# A helical minibinder against D-ribose pyranase

The starting design is a 94-residue helical minibinder that rests its second, third and fourth helices, and the loop between the latter two, against D-ribose pyranase from Actinomycetes. All structures and outcomes here are computed rather than measured, with each mutation's effect inferred from a prediction of the complex.

Target sequence: MRRHGILNSELARLINRLGHTDTWAVADCGLPIPASVPVVDLAVVFGVPRFAEVVDAVLAEVVVESGTIADSTPAVVREMLIDVPLVETPHDELKALLSGCSFVIRTGETTPYANVIFRSGVPF

Starting binder sequence: GASAELREELQAVVEQIEELMSEEEQAEFYEEVAKEVEAAVNSAAYSAETEAAKNVAYKLMGMRQGYSLEDYLDDMTDREAELMIEALKEKLAQ

This is the structural model for those sequences.
């Protein structure tokens, strides 16, 4: 099953456990994340991996219904999500939504507000 | 979360930084401290101390990104608070 997909085994495991409407996130390196939320830390050094690289990899494997982003999200980040229906919210509300996420993927991204909370869809 | 005493000490150090520096200078300061903490982690053997220092490096970079200290306090351990205080004070002394 994993021959052409996600090589990180913890990430692959968490993705495979996602149910319809579960939420999960891809985050910049500094996003405050509640201690109760599992974190898949992919950061190698500051700046690596980039947000776009991680998003592209996970969206190749997972069907999402929508993504929630902060209304302060930079245009360059929004462009990385062009094929995802987006809902915008104040950043404080985005941070509050993290507590309900199945997991958060931390990237090395240092661009401010490079975060998205995805809602899982069904592949059919 | 960190003890009340550690929270107060950390808040006092951050307030000192805010009094001494413009927002641009603060961003550069936090970035420099974050990178110094991360470099120290990469040179050390893996341990519980290494994990705490890594988490401090993320929080310092988060402060450079514009996240507030208050966003971290409820989820910060005592050891993370101690390390952050130590790193900030050491840099301020330079």
């Amino acid at each position: 099953m994993r021959r052409h997909g996600i090589l990180n085994s913890e990430l692959a495991r968490l993705i495979n456990r996602l149910g319809h409407t579960d939420t999960w996130a891809v985050a910049d390196c500094g996003l405050p994340i509640p201690a109760s939320v599992p974190v898949v830390d992919l950061a190698v050094v500051f700046g690596v991996p980039r947000f776009a690289e991680v998003v592209d990899a996970v969206l190749a494997e997972v069907v999402v219904e929508s993504g929630t982003i902060a209304d302060s999200t930079p245009a360059v980040v929004r462009e990385m999500l062009i094929d995802v229906p987006l809902v915008e919210t104040p950043h404080d509300e985005l941070k509050a939504l993290l507590s309900g996420c199945s997991f958060v993927i931390r990237t090395g991204e240092t661009t401010p507000y490079a975060n998205v909370i995805f809602r899982s869809g069904v592949p059919f | 979360g960190a003890s009340a005493e550690l929270r107060e000490e950390l808040q006092a150090v951050v307030e000192q930084i805010e009094e001494l520096m413009s927002e641009e200078e603060q961003a550069e300061f936090y970035e420099e401290v974050a990178k110094e903490v991360e470099a120290a982690v990469n040179s050390a053997a893996y341990s519980a101390e290494t994990e705490a220092a890594k988490n401090v490096a993320y929080k310092l970079m988060g402060m450079r990104q514009g996240y507030s200290l208050e966003d971290y306090l409820d989820d910060m351990t005592d050891r993370e608070a101690e390390l952050m205080i130590e790193a900030l004070k050491e840099k301020l002394a330079q």

The binder's helix 2 lies against target Phe46. Helix 3 runs from target Asp41 past Cys29 to Asp28, and the following loop and helix 4 cover the area around target Pro32. Each trial mutates the parent, meaning the best design so far.

## Helix 3 and the surface around target Asp41

Trial 1 makes Tyr58Glu in helix 3. The tyrosine lies against target Cys29, Asp41, Ala43 and Arg106, and hydrogen-bonds to Asp41. The variant is predicted to bind far worse, and the parent stays. No reliable bound arrangement emerges, but a likely explanation is that glutamate removes a broad ring while bringing negative charge toward an aspartate.

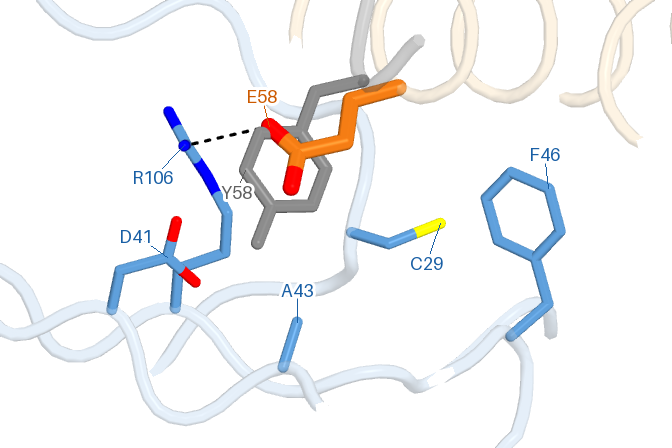
Tyr58Glu, with the old side chain in gray, the new one in orange, and target residues including Cys29, Asp41 and Arg106 in blue. Throughout, dashed lines are the polar contacts of just the one model drawn; the text goes by what most predictions agree on, which may be fewer bonds.

Trial 2 pairs Ala34Lys in helix 2 with Lys54Tyr in helix 3. The alanine touches target Phe46, and Lys54 forms a salt bridge with target Asp41. The result is a large predicted loss, with the binder's placement uncertain. Either crowding the phenylalanine with a long, charged side chain or removing the salt bridge could be responsible.

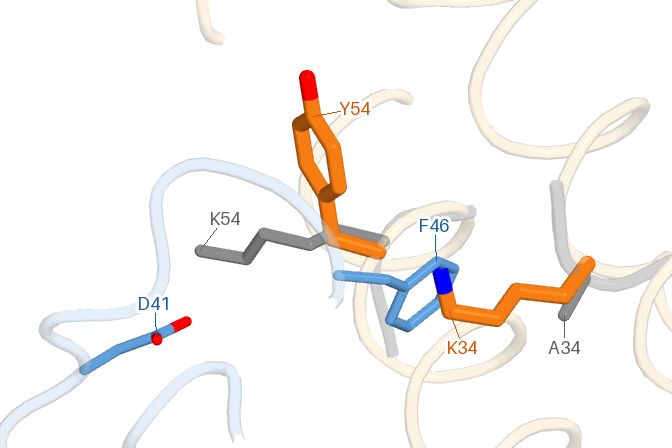
Ala34Lys and Lys54Tyr, overlaid on the parent's pose, beside target Asp41 and Phe46.

## The target loop from Asp28 to Ala35

Trial 3 combines Ala57Ser and Gln65Met in helix 3 with Tyr72Arg in helix 4. Ala57 touches target Phe46. Gln65 hydrogen-bonds to target Asp28 and the Gly30 backbone and rests against Thr110 and Pro112. The binder's Tyr72 also bonds to that backbone and leans on target Pro32. Together the mutations are computed to be strongly unfavorable. Without a dependable structure, the cost cannot be assigned to any one of them.

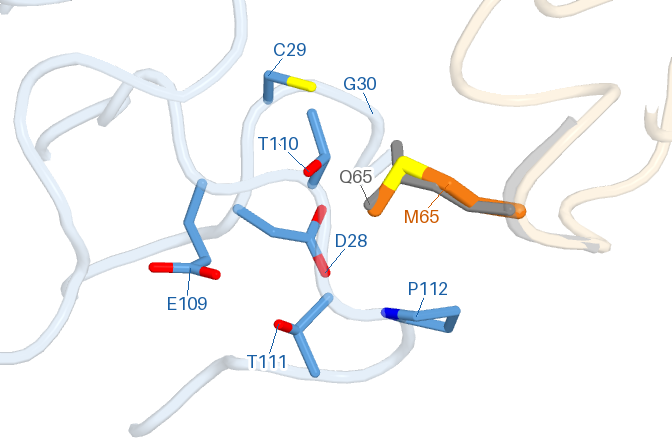
Gln65Met among target Asp28, Gly30, Thr110 and Pro112.

Trial 4 makes Tyr67Gln in the binder's loop. This tyrosine hydrogen-bonds to target Asp28 and Asn115 and nestles among Gly30, Leu31, Pro32, His91 and Tyr113. The mutation is predicted to destabilize the complex greatly, leaving no clear binding position. Glutamine can form hydrogen bonds, but probably lacks the reach and flat surface needed to fill this site.

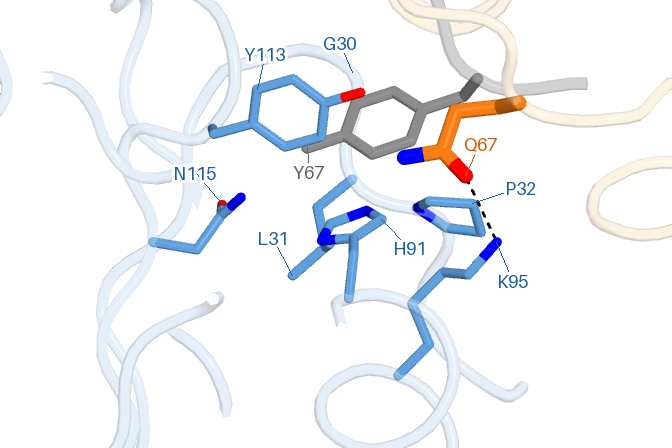
Tyr67Gln with target Pro32, His91, Tyr113 and Asn115.

Trial 5 brings together Lys35Tyr, Tyr58Trp and Tyr67Arg. Lys35, in helix 2, only grazes target Phe46, while the two tyrosines occupy their sites at target Asp41 and Asp28. Predicted binding is much worse, and the docking is unresolved. Tryptophan may be too bulky, or arginine a poor substitute for a ring, but the trial does not separate these possibilities.

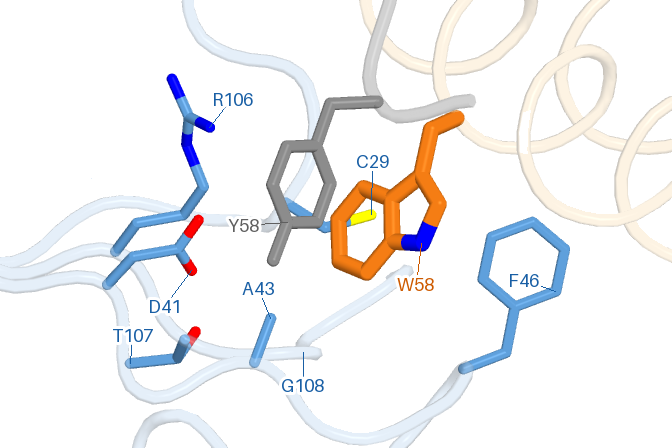
Tyr58Trp near target Cys29, Asp41, Ala43 and Arg106.

Trial 6, still from the starting design, makes Gln65Phe, replacing the amide that bonds to target Asp28 and Gly30. This design is predicted to bind better and becomes the parent. Phe65 lies against target Asp28, Cys29, Thr110 and Pro112, suggesting that covering this patch with a ring is worth more than the glutamine's hydrogen bonds. Elsewhere, binder Tyr58 shifts its hydrogen bond from target Asp41 to the Ala43 backbone, and binder Met61 loses touch with target Thr110.

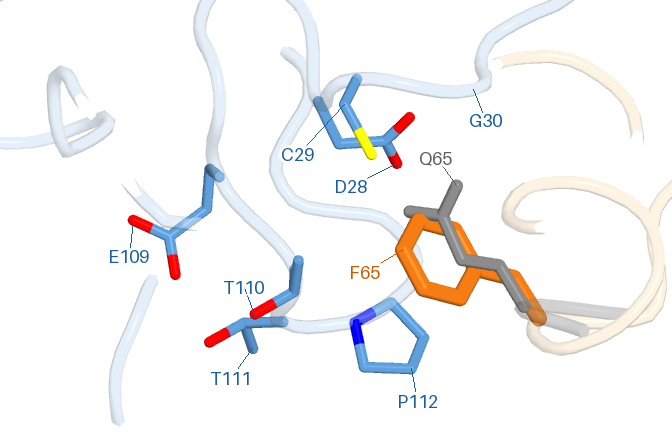
Gln65Phe beside target Asp28, Cys29, Thr110 and Pro112.

Trial 7 makes Asn55Gln in helix 3 and Asp75Gly in helix 4. Asn55 has no lasting target contact, and Asp75 rests on target Ala35. The pair is computed to be favorable, and both are carried forward. Gln55 merely brushes target Asp41, as Gly75 does target Ala35. The benefit may be indirect, since binder Tyr58 recovers its hydrogen bond to target Asp41 and binder Ala57 again meets target Phe46.

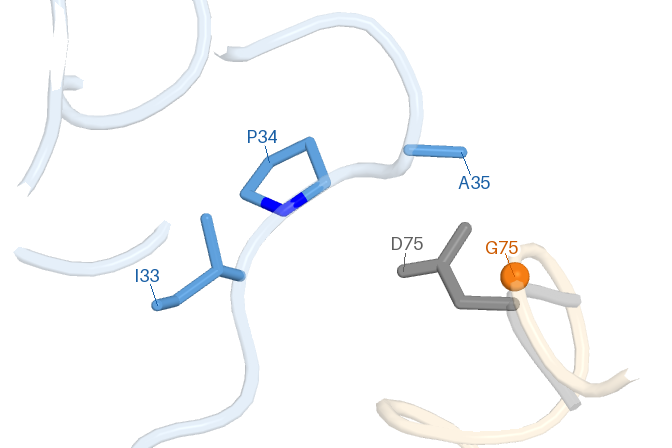
Asp75Gly next to target Ile33, Pro34 and Ala35.

## Around target Pro112 and Pro32

Trial 8 introduces Ala34Met, facing target Phe46, and Phe65Met, at the ring covering target Asp28, Cys29, Thr110 and Pro112. A large predicted loss follows. Met34 still touches Phe46, and Met65 trades target Cys29 for Gly30, but the salt bridge from binder Lys54 and a hydrogen bond from binder Glu38 to the target's Phe46 backbone disappear. Extra bulk at position 34 may displace the helices, and flexible methionine may fit less snugly than a ring.

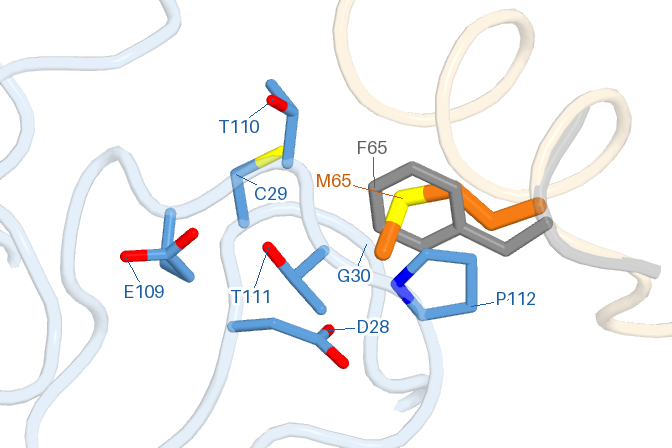
Phe65Met with target Asp28, Cys29, Gly30, Thr110 and Pro112.

Trial 9 combines Gly62Tyr in helix 3 with Asp71Ile in helix 4. Gly62 just reaches target Gly30, while Asp71 touches target Pro32 and forms a salt bridge with Lys95. The variant is predicted to bind far worse and cannot be placed reliably. There may be no room for tyrosine, and isoleucine cannot pair with a charge.

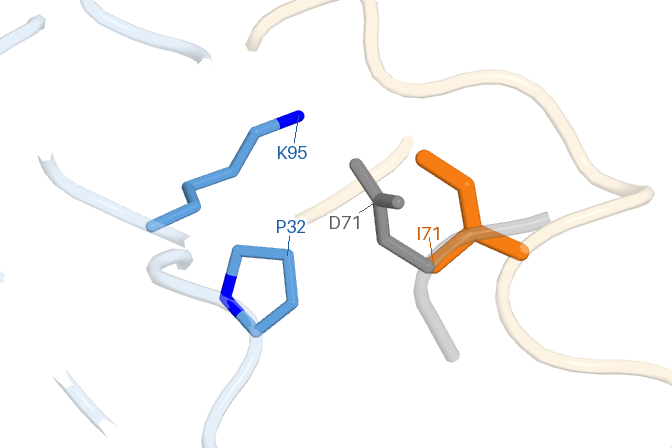
Asp71Ile beside target Pro32 and Lys95.

Trial 10 makes Phe65Met at the target's Thr110 and Pro112 patch, together with Arg7Gln at a helix 1 position with no persistent target contact. This is computed to be strongly unfavorable. Met65 keeps target Asp28, Thr110 and Pro112 but loses Cys29, and Gln7 gains no partner. Read alongside trial 8, this points toward the missing ring, although neither trial tests the methionine alone.

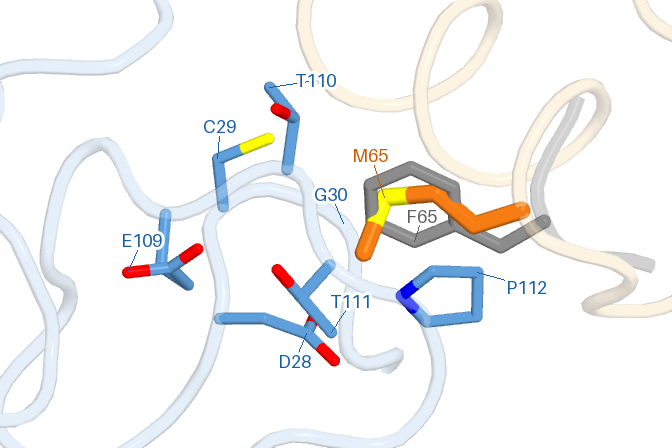
Phe65Met near target Cys29, Thr110 and Pro112.

## Target Phe46 and the neighboring sites

Trial 11 makes Lys35Tyr in helix 2 and Asp74Glu in helix 4. The old residues skim target Phe46 and Ala35, respectively. The mutations are predicted to stabilize the complex, and both join the parent. Tyr35 now lies against target Phe46, binder Glu38 reaches target Val45, and Glu74 has no steady partner. The new aromatic contact is the likelier contributor, which suggests that the loss in trial 5 came from its other mutations.

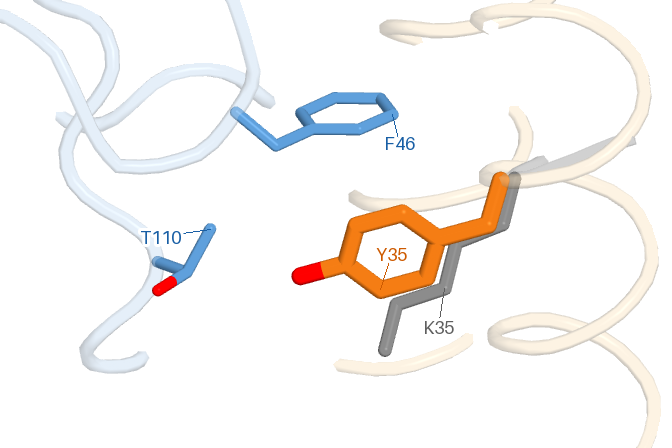
Lys35Tyr with target Phe46 and Thr110.

Trial 12 combines Glu38Phe, Ala57Val and Phe65Glu. Glu38, in helix 2, touches target Val45 and Phe46 and bonds to the latter's backbone. Ala57 also meets target Phe46, and Phe65 covers the patch at target Asp28. The predicted loss is large. Phe38 and Val57 retain their packing partners, but Glu65 puts negative charge beside target Asp28, and binder Tyr67 loses its hold on that aspartate. Charge repulsion is a plausible part of the cost.

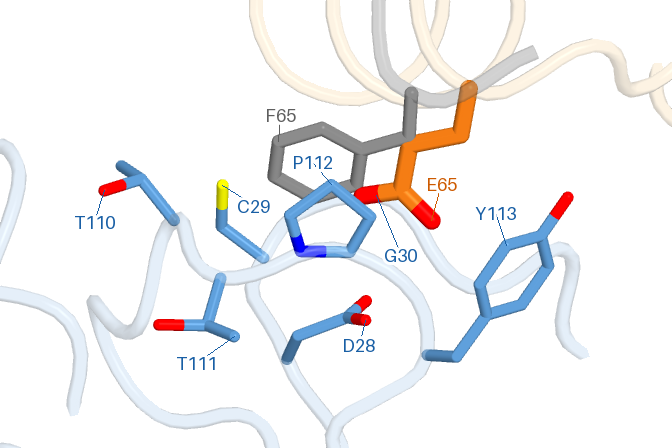
Phe65Glu among target Asp28, Pro112 and Tyr113.

Trial 13 makes Tyr35Glu, Tyr58Phe and Phe65Gln, changing the rings that face target Phe46, Asp41 and Pro112, respectively. The design is predicted to bind much worse, with no trustworthy bound structure. It reverses the mutation from trial 6, removes an aromatic partner of Phe46 and deletes the hydroxyl that bonds to Asp41, so several costs may add up.

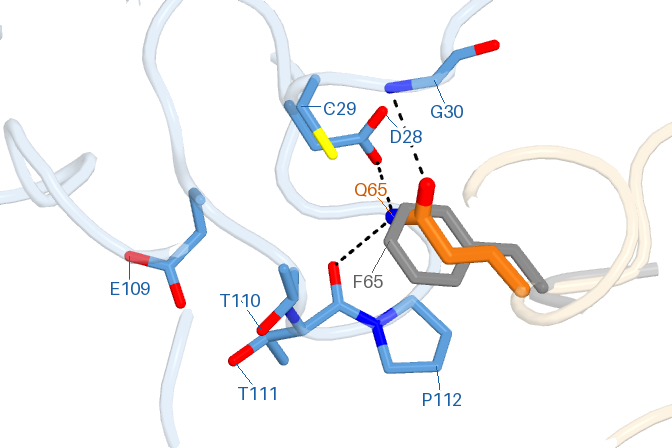
Phe65Gln beside target Asp28, Cys29, Thr110 and Pro112.

Trial 14 introduces Asn42Leu in helix 2, Ala45Pro in the following loop and Ala57Gly in helix 3. Asn42 grazes target Val44 and Val45, binder Ala45 has no regular contact, and Ala57 sits against target Phe46. The outcome is a predicted gain, and all three are kept. Leu42 and Gly57 touch the target only lightly and Pro45 finds no steady partner, so the contacts do not explain the result.

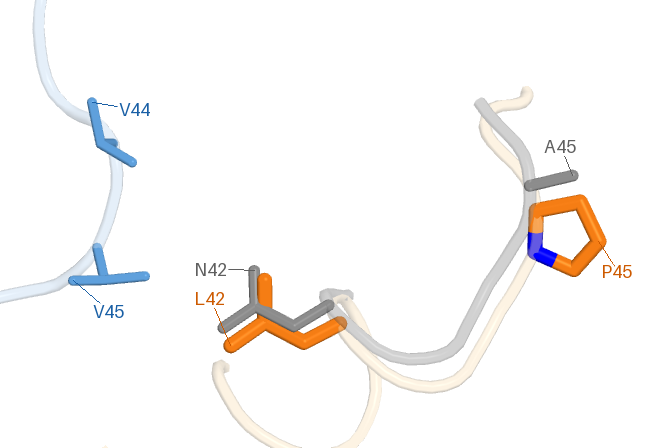
Asn42Leu and Ala45Pro with target Val44 and Val45.

Trial 15 pairs Tyr35Phe with Glu38Phe. Both old side chains touch target Phe46, and the glutamate also bonds to its backbone. The pair is computed to be unfavorable, so the parent stands. Both new rings meet Phe46, and Phe38 adds target Val45, but the backbone bond is gone, as is one from binder Tyr67 to the target's Tyr113 backbone. The added nonpolar contact may not repay those hydrogen bonds.

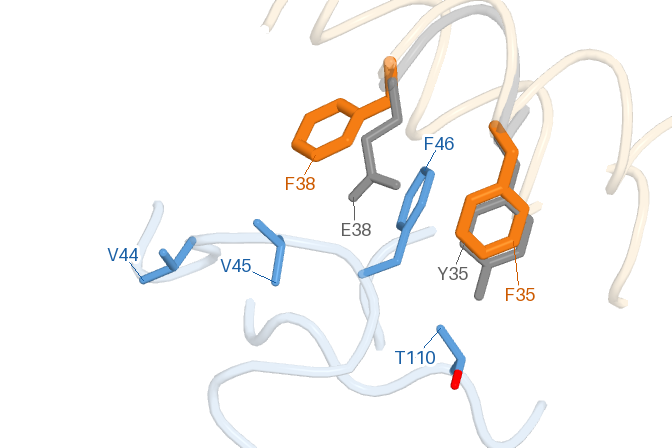
Glu38Phe and Tyr35Phe near target Val44, Val45 and Phe46.

Trial 16 makes Met61Arg and Tyr72Arg. Met61, in helix 3, spans target Cys29 and Phe46, while Tyr72 engages target Gly30 and Pro32. These mutations are predicted to destabilize the complex severely, and the binder's position becomes doubtful. Burying charge against such nonpolar surfaces is probably costly, though neither arginine is tested alone.

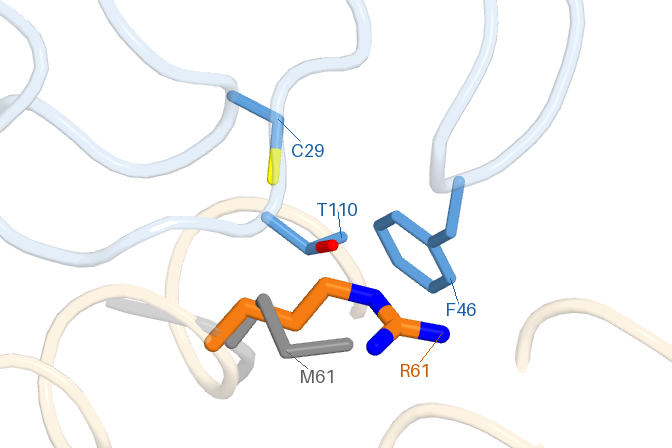
Met61Arg, overlaid on the parent's pose, with target Cys29, Phe46 and Thr110.

## The whole interface

The best design comes from trial 14 and carries Lys35Tyr, Asn42Leu, Ala45Pro, Asn55Gln, Ala57Gly, Gln65Phe, Asp74Glu and Asp75Gly. It is predicted to bind far better than the starting design, with a confidently modelled interface.

Final binder sequence: GASAELREELQAVVEQIEELMSEEEQAEFYEEVAYEVEAAVLSAPYSAETEAAKQVGYKLMGMRFGYSLEDYLEGMTDREAELMIEALKEKLAQ

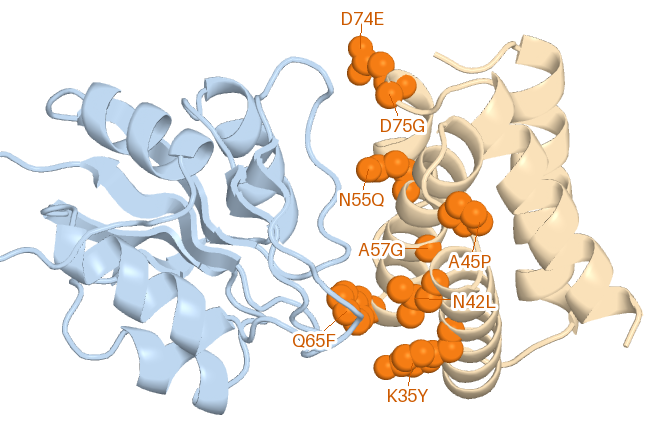
The final complex, with the target in pale blue, the binder in pale orange and side chains that differ from the start as orange spheres.

The predictions favor a binder built around aromatic side chains. Single mutations give the clearest evidence: tyrosine at 58 by target Asp41, tyrosine at 67 by target Asp28 and Asn115, and phenylalanine at 65 over target Cys29, Thr110 and Pro112.

Combined mutations suggest, less firmly, surrounding target Phe46 with a small residue at binder position 34, tyrosine at 35, a hydrogen-bonding glutamate at 38 and methionine at 61. They also support keeping positions 57 and 62 small, tyrosine at 72, and the salt bridges from binder Lys54 and Asp71 to target Asp41 and Lys95. The changes to avoid, according to these predictions, are acids at 58 or 65 beside the target's aspartates, charged side chains against its nonpolar patches, and flexible chains in place of the central rings.